Redesigning a nanobody interface against a bacterial Se/S carrier-like protein

The target is a putative Se/S carrier protein-like domain-containing protein from Bacteria.

Target sequence: MNDVILFYSTNVALKMEKLVKAGGITAKLIPAPRHLSSDCTFALRFDRRRRAAVERILHNNEIEHAGIHPLDRF

Starting nanobody, numbered sequentially along the chain: QVQLVESGGGLVQAGGSLRLSCAASGRTISTYDIAWFRQAPGKEREFVAAVNRGGGTFYADSVKGRFTISRDNAKNTVFLQMNSLKPEDTAVYYCAAIRNRGSGSPRGGIAYWGQGTQVTVSS

A model of the two together, with the target as the first chain:
Amino acid sequence: MNDVILFYSTNVALKMEKLVKAGGITAKLIPAPRHLSSDCTFALRFDRRRRAAVERILHNNEIEHAGIHPLDRF
Amino acid sequence: QVQLVESGGGLVQAGGSLRLSCAASGRTISTYDIAWFRQAPGKEREFVAAVNRGGGTFYADSVKGRFTISRDNAKNTVFLQMNSLKPEDTAVYYCAAIRNRGSGSPRGGIAYWGQGTQVTVSS
Repeated sequence: MNDVILFYSTNVALKMEKLVKAGGITAKLIPAPRHLSSDCTFALRFDRRRRAAVERILHNNEIEHAGIHPLDRF
Repeated sequence: QVQLVESGGGLVQAGGSLRLSCAASGRTISTYDIAWFRQAPGKEREFVAAVNRGGGTFYADSVKGRFTISRDNAKNTVFLQMNSLKPEDTAVYYCAAIRNRGSGSPRGGIAYWGQGTQVTVSS
């Protein structure tokens, strides 16, 4: 089961992907799902079981994002 | 309004090269970040490479060292040079123009998508 982080800009999304992967977390950049936001450029998809680690990376690096959402039917 | 048209796809043997073009019309691309995505049958669309307004480049791990993205604002075109092609690179390749938040706009987002160009790499 996967969650996604939504981003407003290309540079921020790519920075976060690098940070997450450097932390040993498998993640993939995809286009932001349209049903989640029309203002976002990219989403970073990761295993929901790693959410606490991902949130720590976001906080510690002050990464601007538009929230974390489940990427199942909802 | 910006229209994006991809070209340069085709059939190539593994180890070969292709150069994709993303030609923009209607308006200059100088204020957009441009990205390539690809989608193989039965799979989700995935990020390949991007070039920002300032010329900075970014690559998915699966293509680093093999693909090179570049932009030519005078020709209003972005290129993707694909070398050392593998069967796993087989996909429809799409370019996208991305409006950055804070570049004279309070909102970011993918503003335009091209129609795609097929790349097929045979073994």

Structures and outcomes alike are computed here, so "ahead" and "behind" describe predicted interfaces, not measured binding.

1. The parent is the starting design. What happens if CDR2 takes Phe58Trp while CDR3 takes Asn100Lys? Result: the variant is predicted to rank level with the parent, which stays. Phe58 lies against target Leu14; Trp58 covers Leu14 and also Asn11. Asn100 only grazes target Ser9 and Thr10, and Lys100 finds no lasting partner. Tryptophan is also large and aromatic, which probably explains why the contact with Leu14 survives.

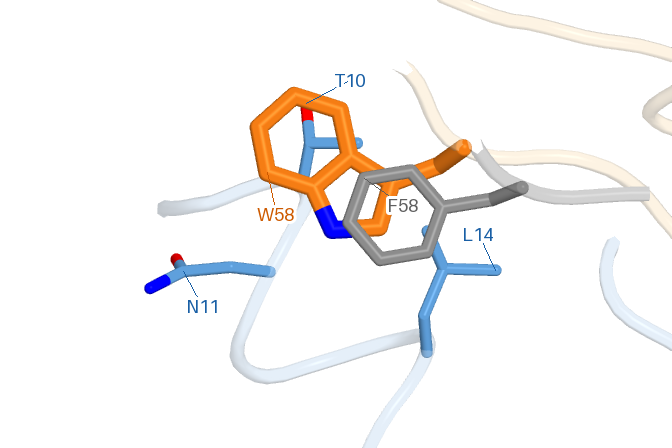
Close-up of Phe58Trp, with the old side chain in gray, the new one in orange and target residues Thr10, Asn11 and Leu14 in blue. Only one of the repeated predictions is pictured each time, with dashes for its possible hydrogen bonds; the description keeps to bonds found in a majority of the models.

2. Can the same parent take Phe58Gln in CDR2 together with Gly108Leu and Ile110Asp in CDR3? Result: this variant comes out behind in the prediction, and the parent stays. Phe58 covers target Leu14, Gly108 sits loosely among Tyr8, Ser38, Asp39, Cys40 and Thr41, and Ile110 is near Pro31, Cys40 and Thr41. The new side chains are not placed reliably enough to read their contacts. Polar glutamine is probably a poor match for greasy Leu14, but the trial cannot separate the three replacements.

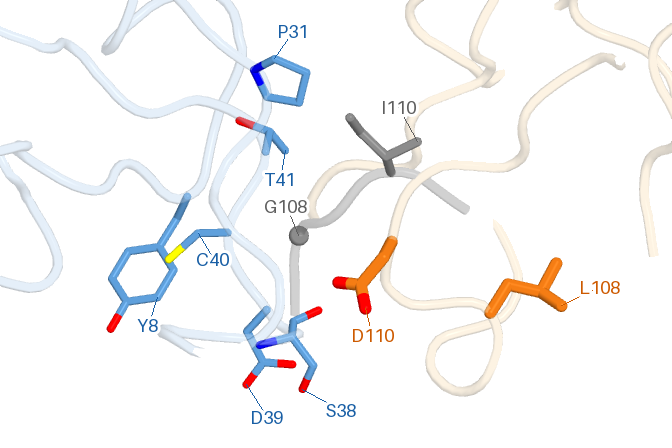
Close-up of Gly108Leu and Ile110Asp, laid onto the earlier design's pose, with target residues Tyr8, Pro31, Ser38, Asp39, Cys40 and Thr41.

3. What do Asp33Leu in CDR1 and Arg101Lys plus Gly109Thr in CDR3 do together? Result: no clear change is predicted, so the parent stays. The modelled pose shifts. Asp33 loses its hydrogen bond to target Thr10, while Leu33 rests on Thr41 and Phe42. Arg101 gives up Tyr8 and its salt bridge with Glu64, and Lys101 holds nothing steadily. Thr109 gains contact with Ala32, a backbone-to-backbone hydrogen bond with Ser37 and a side-chain hydrogen bond to the backbone of Cys40. Elsewhere, binder Phe47 loses its backbone bond with Leu29, and Arg107 its salt bridge with Asp39. Gains and losses may roughly cancel.

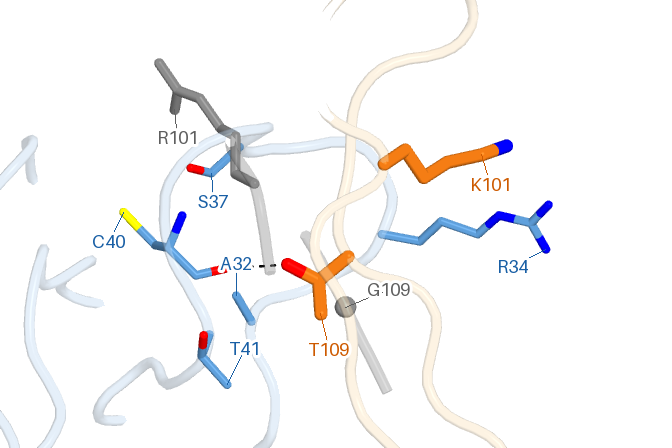
Close-up of Arg101Lys and Gly109Thr, with the old binder laid onto the new pose and target residues Ala32, Arg34, Ser37, Cys40 and Thr41.

4. What if Arg101Lys in CDR3 is made alone? Result: the variant comes out ahead in the prediction and becomes the parent, carrying Lys101 forward. Arg101 lies against target Tyr8 and forms a salt bridge with Glu64. Lys101 keeps the Tyr8 contact but not the salt bridge. The positive charge remains, yet the listed contacts do not explain the gain.

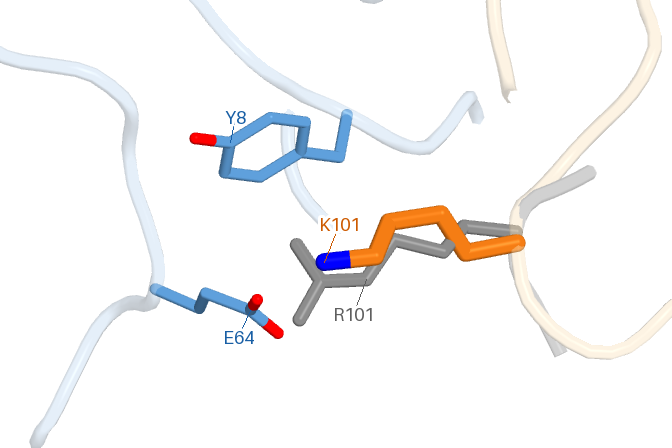
Close-up of Arg101Lys, with target residues Tyr8 and Glu64.

5. Now pair Asp33Glu in CDR1 with Gly109Tyr in CDR3: which way does the prediction go? Result: the modelled interface improves, and both replacements are carried into the new parent. Glu33 keeps the hydrogen bond that Asp33 makes to target Thr10. Tyr109, like Gly109, touches Asp39, Cys40 and Thr41 only lightly, adding Ser38. Nearby, binder Phe58 now reaches Thr10, while Arg107 meets Tyr8 and forms a salt bridge with Glu64. That new charge pairing may help, though credit cannot be divided between the replacements.

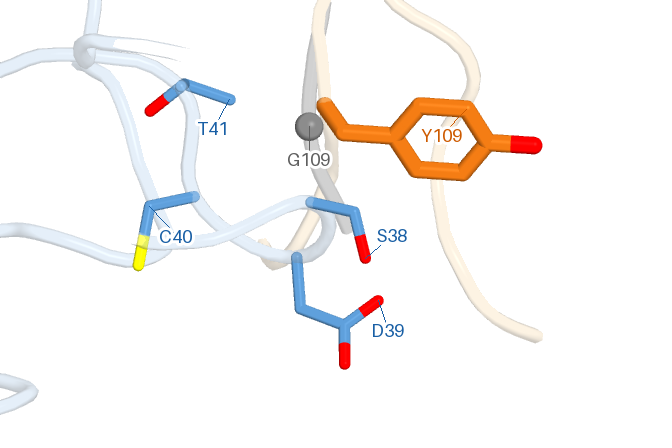
Close-up of Gly109Tyr, with target residues Ser38, Asp39, Cys40 and Thr41.

6. How does the parent respond to Glu33Ile in CDR1 and Tyr59Phe in CDR2? Result: the modelled interface deteriorates badly, and the parent stays. Glu33 has a hydrogen bond to target Thr10; Ile33 has no steady contact. Tyr59 brushes Leu14, and Phe59 loses even that. Isoleucine's side chain cannot hydrogen-bond, a likely part of the problem, but the two replacements are not tested apart.

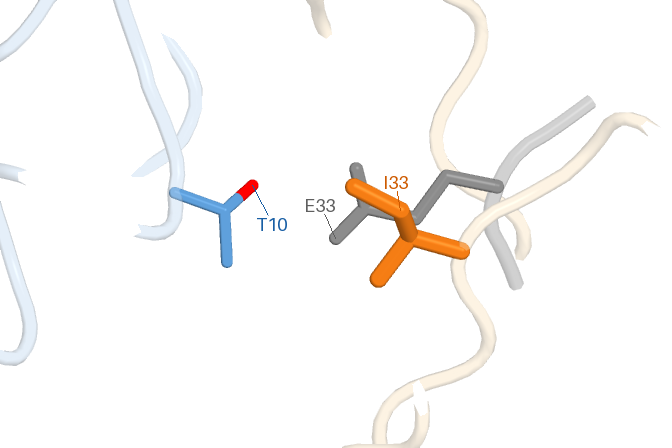
Close-up of Glu33Ile, with target residue Thr10.

7. What does a single replacement, Gly108Pro in CDR3, do to this parent? Result: it falls far behind in the prediction, and the parent stays. Gly108 shares a backbone-to-backbone hydrogen bond with target Tyr8. Pro108 is not modelled with enough confidence to say what replaces it. Proline is much stiffer than glycine, so this loop, with Tyr109 next door, may not accommodate it.

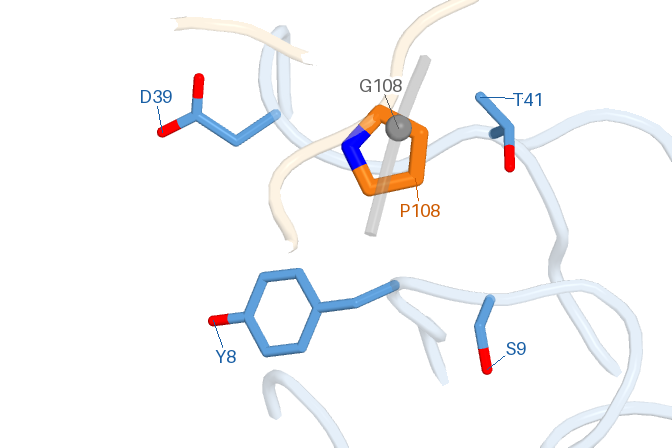
Close-up of Gly108Pro, with target residues Tyr8, Ser9, Asp39 and Thr41.

8. Can CDR1 take Glu33Gly while CDR2 takes Phe58Met? Result: the variant comes out behind in the prediction, leaving the parent in place. Met58 covers target Thr10, Asn11 and Leu14, just as Phe58 does. Gly33, however, loses the hydrogen bond of Glu33 to Thr10, and binder Ile110 comes away from Pro31. Glycine has no side chain to offer Thr10, which may account for some of the loss; the pair leaves the shares open.

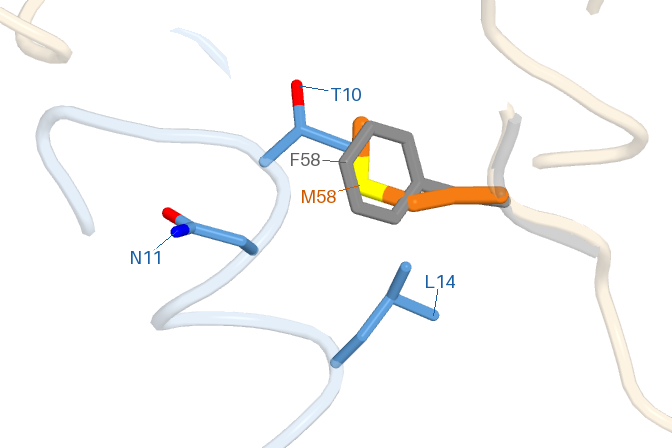
Close-up of Phe58Met, with target residues Thr10, Asn11 and Leu14.

9. What follows from Arg107Ile, alone in CDR3? Result: the modelled interface deteriorates, and the parent is kept. Arg107 lies on target Tyr8 and forms a salt bridge with Glu64. Ile107 still covers Tyr8, but the salt bridge is gone. Binder Lys101 also leaves Asp39, and Ile110 leaves Pro31. An uncharged side chain cannot pair with Glu64, the likeliest reason for the drop.

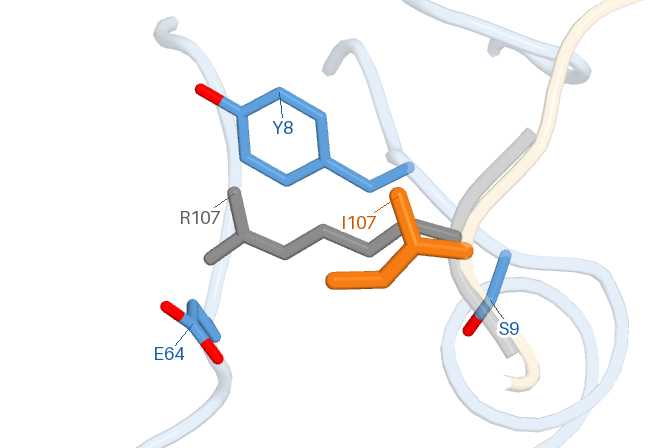
Close-up of Arg107Ile, with target residues Tyr8, Ser9 and Glu64.

10. Would Tyr109Leu, also alone in CDR3, serve as well as tyrosine? Result: the prediction puts it far behind, and the parent stays. Tyr109 has light contact with target Ser38, Asp39, Cys40 and Thr41. Leu109 has no dependable modelled position, so its contacts cannot be compared. A purely greasy side chain may suit this largely polar patch poorly.

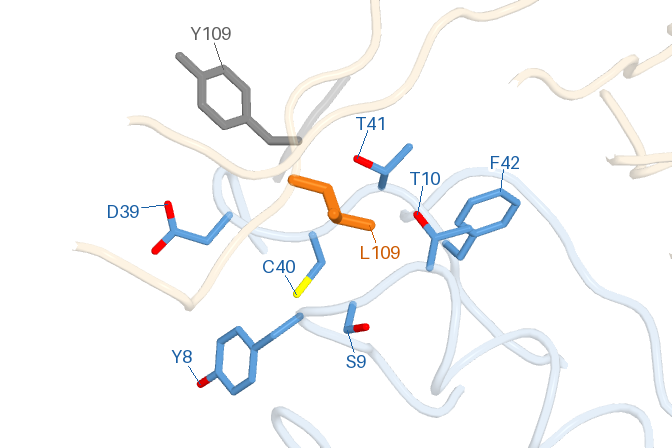
Close-up of Tyr109Leu, with target residues Tyr8, Ser9, Thr10, Asp39, Cys40, Thr41 and Phe42.

11. What if CDR2 takes Ala50Leu and Gly56Asp while CDR3 takes Asn100Ser? Result: the variant comes out far ahead in the prediction, and all three replacements pass to the new parent. Ala50 only grazes target Thr10, whereas Leu50 rests firmly on it. Neither residue 56 nor residue 100 has a steady contact before or after. Binder Glu33 now also leans on Thr10, and Phe37 on Ile30, while Phe58 gives up Thr10 and Asn11 and Lys101 gives up Asp39. Leucine's greater size probably explains the fuller contact at position 50, but the overall gain belongs to the trio.

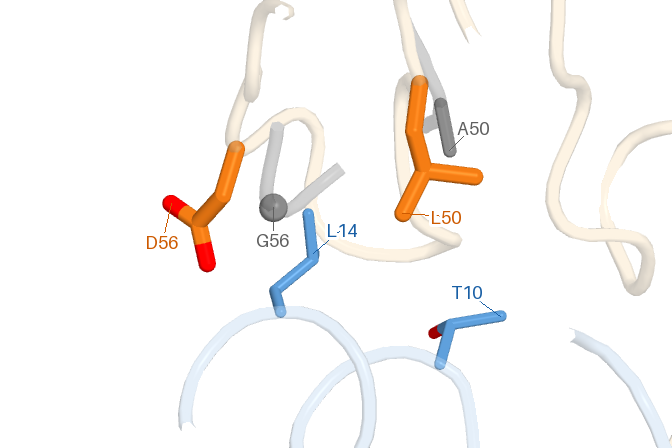
Close-up of Ala50Leu and Gly56Asp, with target residues Thr10 and Leu14.

12. How do Ile98Gln, Pro106Met and Tyr109Trp, all in CDR3, fare together? Result: the variant is predicted to be far behind, so the parent stays. Ile98 lies against target Phe42, Pro106 skims Tyr8 and Ser9, and Tyr109 rests on Asp39. None of the new side chains has a trustworthy placement. Polar glutamine is probably a weak substitute for isoleucine beside Phe42, though any of the three could be responsible.

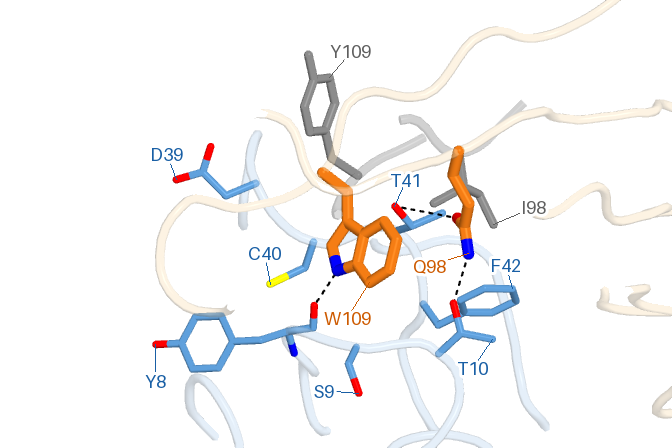
Close-up of Ile98Gln and Tyr109Trp, with target residues Tyr8, Ser9, Thr10, Asp39, Cys40, Thr41 and Phe42.

13. Does Ser105Gly matter, at a CDR3 position with no steady target contact? Result: the modelled interface deteriorates sharply, and the parent stays. Gly105 has no steady contact either. Binder Ile98 even gains Thr10, and the backbone of Ile110 gains a hydrogen bond to target Arg34. The contacts therefore do not explain the drop; glycine's extra flexibility may unsettle the loop.

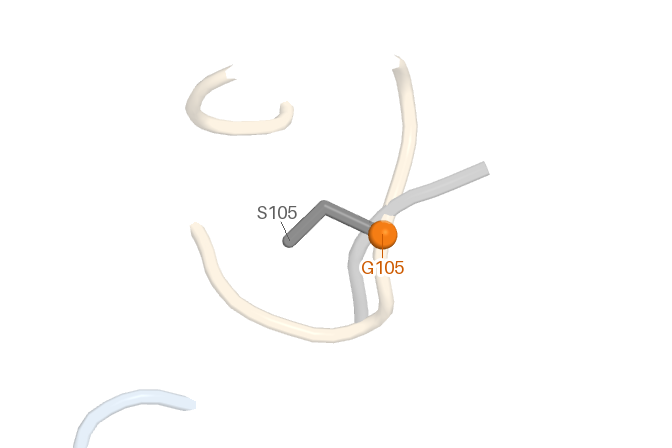
Close-up of Ser105Gly, where no target residue is close enough to be drawn.

14. Three conservative replacements come next: Phe58Tyr in CDR2, with Lys101Arg and Ile110Leu in CDR3. What do they do? Result: the variant lands far behind in the prediction, and the parent stays. Tyr58 still covers target Leu14. Arg101 keeps the salt bridge that Lys101 makes with Asp39 and lies closer against that residue. Leu110 keeps Pro31 and adds Thr41, while binder Ile98 gains Thr10. The contacts give no reason for so large a loss, and the trio hides its source.

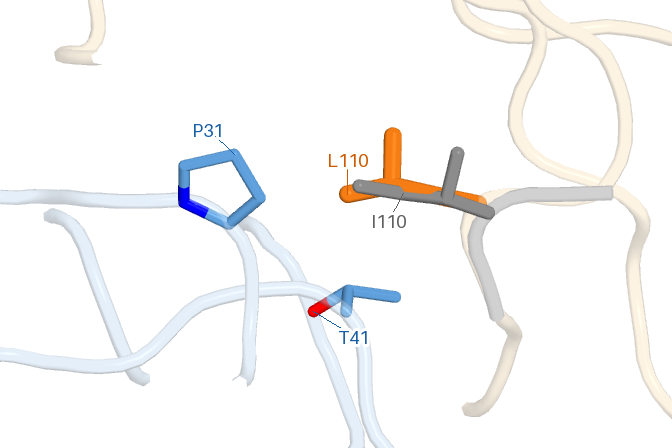
Close-up of Ile110Leu, with target residues Pro31 and Thr41.

15. What if two CDR3 neighbours change, Gly108Ala and Tyr109Leu? Result: the modelled interface is far worse, and the parent remains. Gly108 loses its backbone bond with target Tyr8, and Ala108 rests on Asp39 instead. Tyr109 covers Asp39; Leu109 moves to Tyr8, Ser9 and Thr41 and makes a backbone-to-backbone hydrogen bond with Asp39. Binder Ile98 gains Thr10 and Thr41, but Ile110 loses Pro31. Greasy Leu109 may again be unwelcome, as when tested alone in an earlier parent, but Ala108 could contribute.

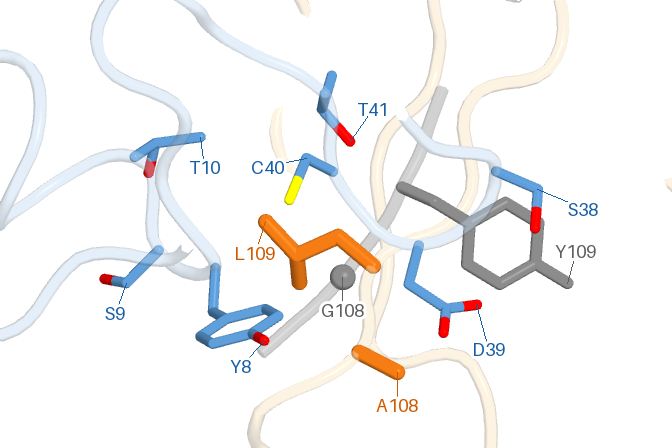
Close-up of Gly108Ala and Tyr109Leu, with target residues Tyr8, Ser9, Thr10, Ser38, Asp39, Cys40 and Thr41.

16. How does the parent take Glu33Asp in CDR1 with Gly108Val in CDR3? Result: it comes out far behind in the prediction, and the parent stays. Glu33 both hydrogen-bonds and leans on target Thr10; Asp33 merely grazes it. Val108 keeps the backbone bond with Tyr8 and adds Thr41. Binder Leu50 gains Phe42, and Ile110 trades Pro31 for Thr41, while Phe37 loses Ile30. Aspartate's shorter side chain may reach Thr10 less well here, but valine's share is unknown.

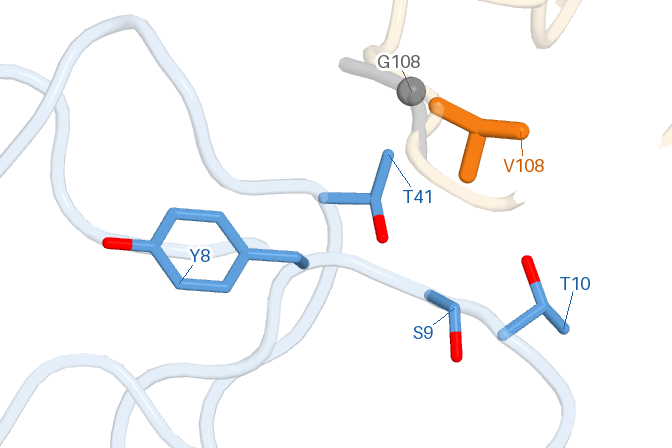
Close-up of Gly108Val, with target residues Tyr8, Ser9, Thr10 and Thr41.

17. What do Ala35Val in CDR1, Leu50Ile in CDR2 and Ile98Asp in CDR3 do together? Result: the modelled interface deteriorates greatly, so the parent stays. Ala35 lies near target Phe42, Leu50 rests on Thr10, and Ile98 covers Phe42. The replacements' positions are too uncertain to read. A charged aspartate beside greasy Phe42 is a probable liability, though not an isolated one.

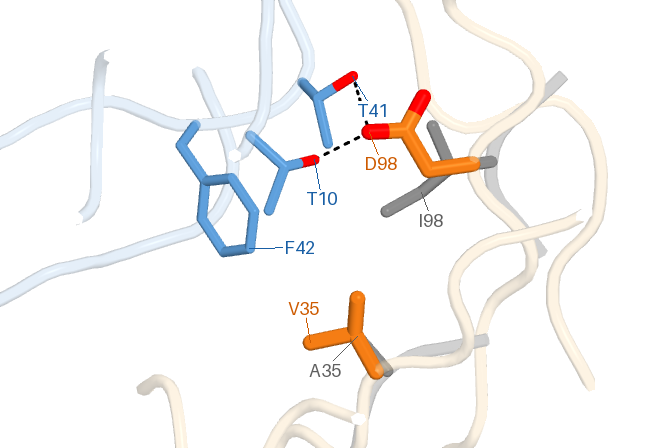
Close-up of Ala35Val and Ile98Asp, with target residues Thr10, Thr41 and Phe42.

18. What if Gly108Pro returns, this time with Tyr109Gly beside it in CDR3? Result: the variant comes out ahead in the prediction, and both replacements enter the new parent. Gly108 loses its backbone bond with target Tyr8, but Pro108 rests on Asp39. Tyr109 gives up its own hold on Asp39, and Gly109 touches the surrounding loop only lightly. Binder Ile98 gains Thr10 and Thr41, and Ser100 gains Ser9; Phe37 loses Ile30, Lys101 its salt bridge with Asp39, and Arg107 its contact with Tyr8. Small, flexible Gly109 may make room for stiff Pro108.

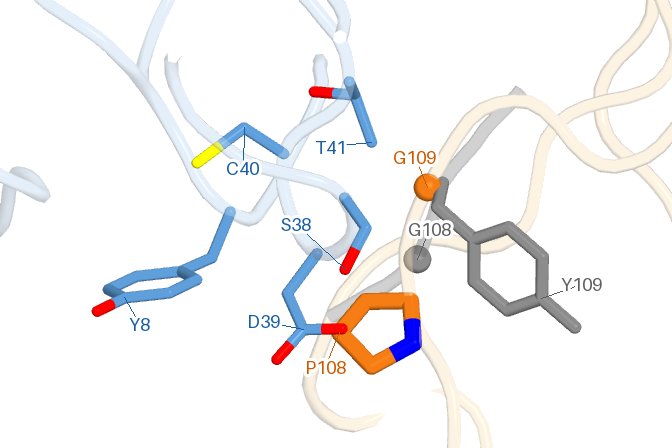
Close-up of Gly108Pro and Tyr109Gly, with target residues Tyr8, Ser38, Asp39, Cys40 and Thr41.

19. Can valine serve at both sites, as Phe58Val in CDR2 and Pro108Val in CDR3? Result: the prediction places the variant far behind, and the parent stays. Val58 still meets target Leu14, but Val108 only skims Ser38 and Asp39, where Pro108 rests firmly on Asp39. Binder Ser100 loses its contact with Ser9 and its hydrogen bonds to Thr10. Valine is smaller than phenylalanine and may cover Leu14 less fully, but the two effects cannot be separated.

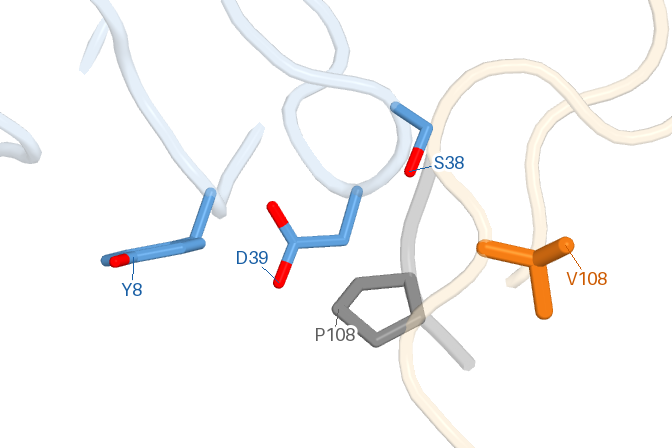
Close-up of Pro108Val, with target residues Tyr8, Ser38 and Asp39.

The best design overall is the variant from trial 18, predicted to be far ahead of the start. It carries Asp33Glu, Ala50Leu, Gly56Asp, Asn100Ser, Arg101Lys and Gly108Pro, with glycine back at position 109.

Final nanobody: QVQLVESGGGLVQAGGSLRLSCAASGRTISTYEIAWFRQAPGKEREFVALVNRGGDTFYADSVKGRFTISRDNAKNTVFLQMNSLKPEDTAVYYCAAIRSKGSGSPRPGIAYWGQGTQVTVSS

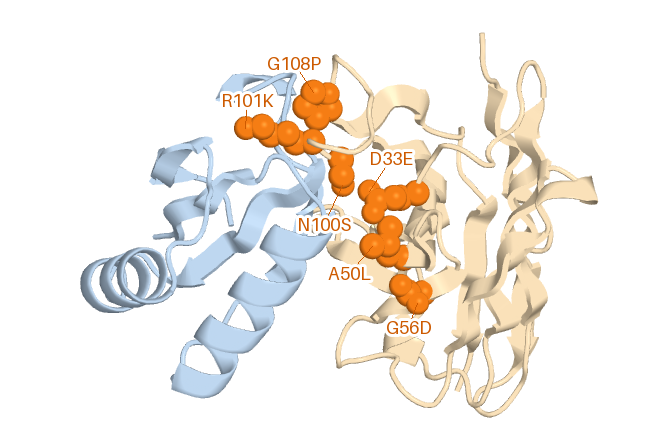
The whole final complex, with the target in pale blue, the binder in pale orange and the side chains that differ from the start as orange spheres.

What does this target want from a binder? The predictions favor greasy side chains over its greasy patch: binder Phe37, Phe47, Phe58, Ile98, Ile110 and Trp113 cover target Leu14, Leu29, Pro31 and Phe42 between them. At position 58, tryptophan holds level in its pair, while every other replacement falls behind, always in company. Polar or charged residues at 98 also appear only in losing groups.

Around that patch, charge should be matched. In the final model, binder Glu44, Glu46 and Asp61 pair with target Arg45, Lys28 and Lys21, and Lys101 pairs with Glu64. These acidic framework positions are never varied, so their value is inferred from contacts alone. Lysine at 101 is favored over arginine when tested alone, for reasons the contacts leave open, and losing the positive charge at 107 is predicted to hurt.

Near Thr10, the predictions favor glutamate at 33 and leucine at 50, with serine at 100 a plausible partner, though each arrives alongside other replacements. In CDR3, keep Ser105, avoid leucine at 109, and treat 108 and 109 as a unit: proline at 108 falls behind beside Tyr109 but comes out ahead when glycine replaces that tyrosine, in a parent that had also changed elsewhere. Finally, more contacts do not guarantee a better prediction, as several losing variants show.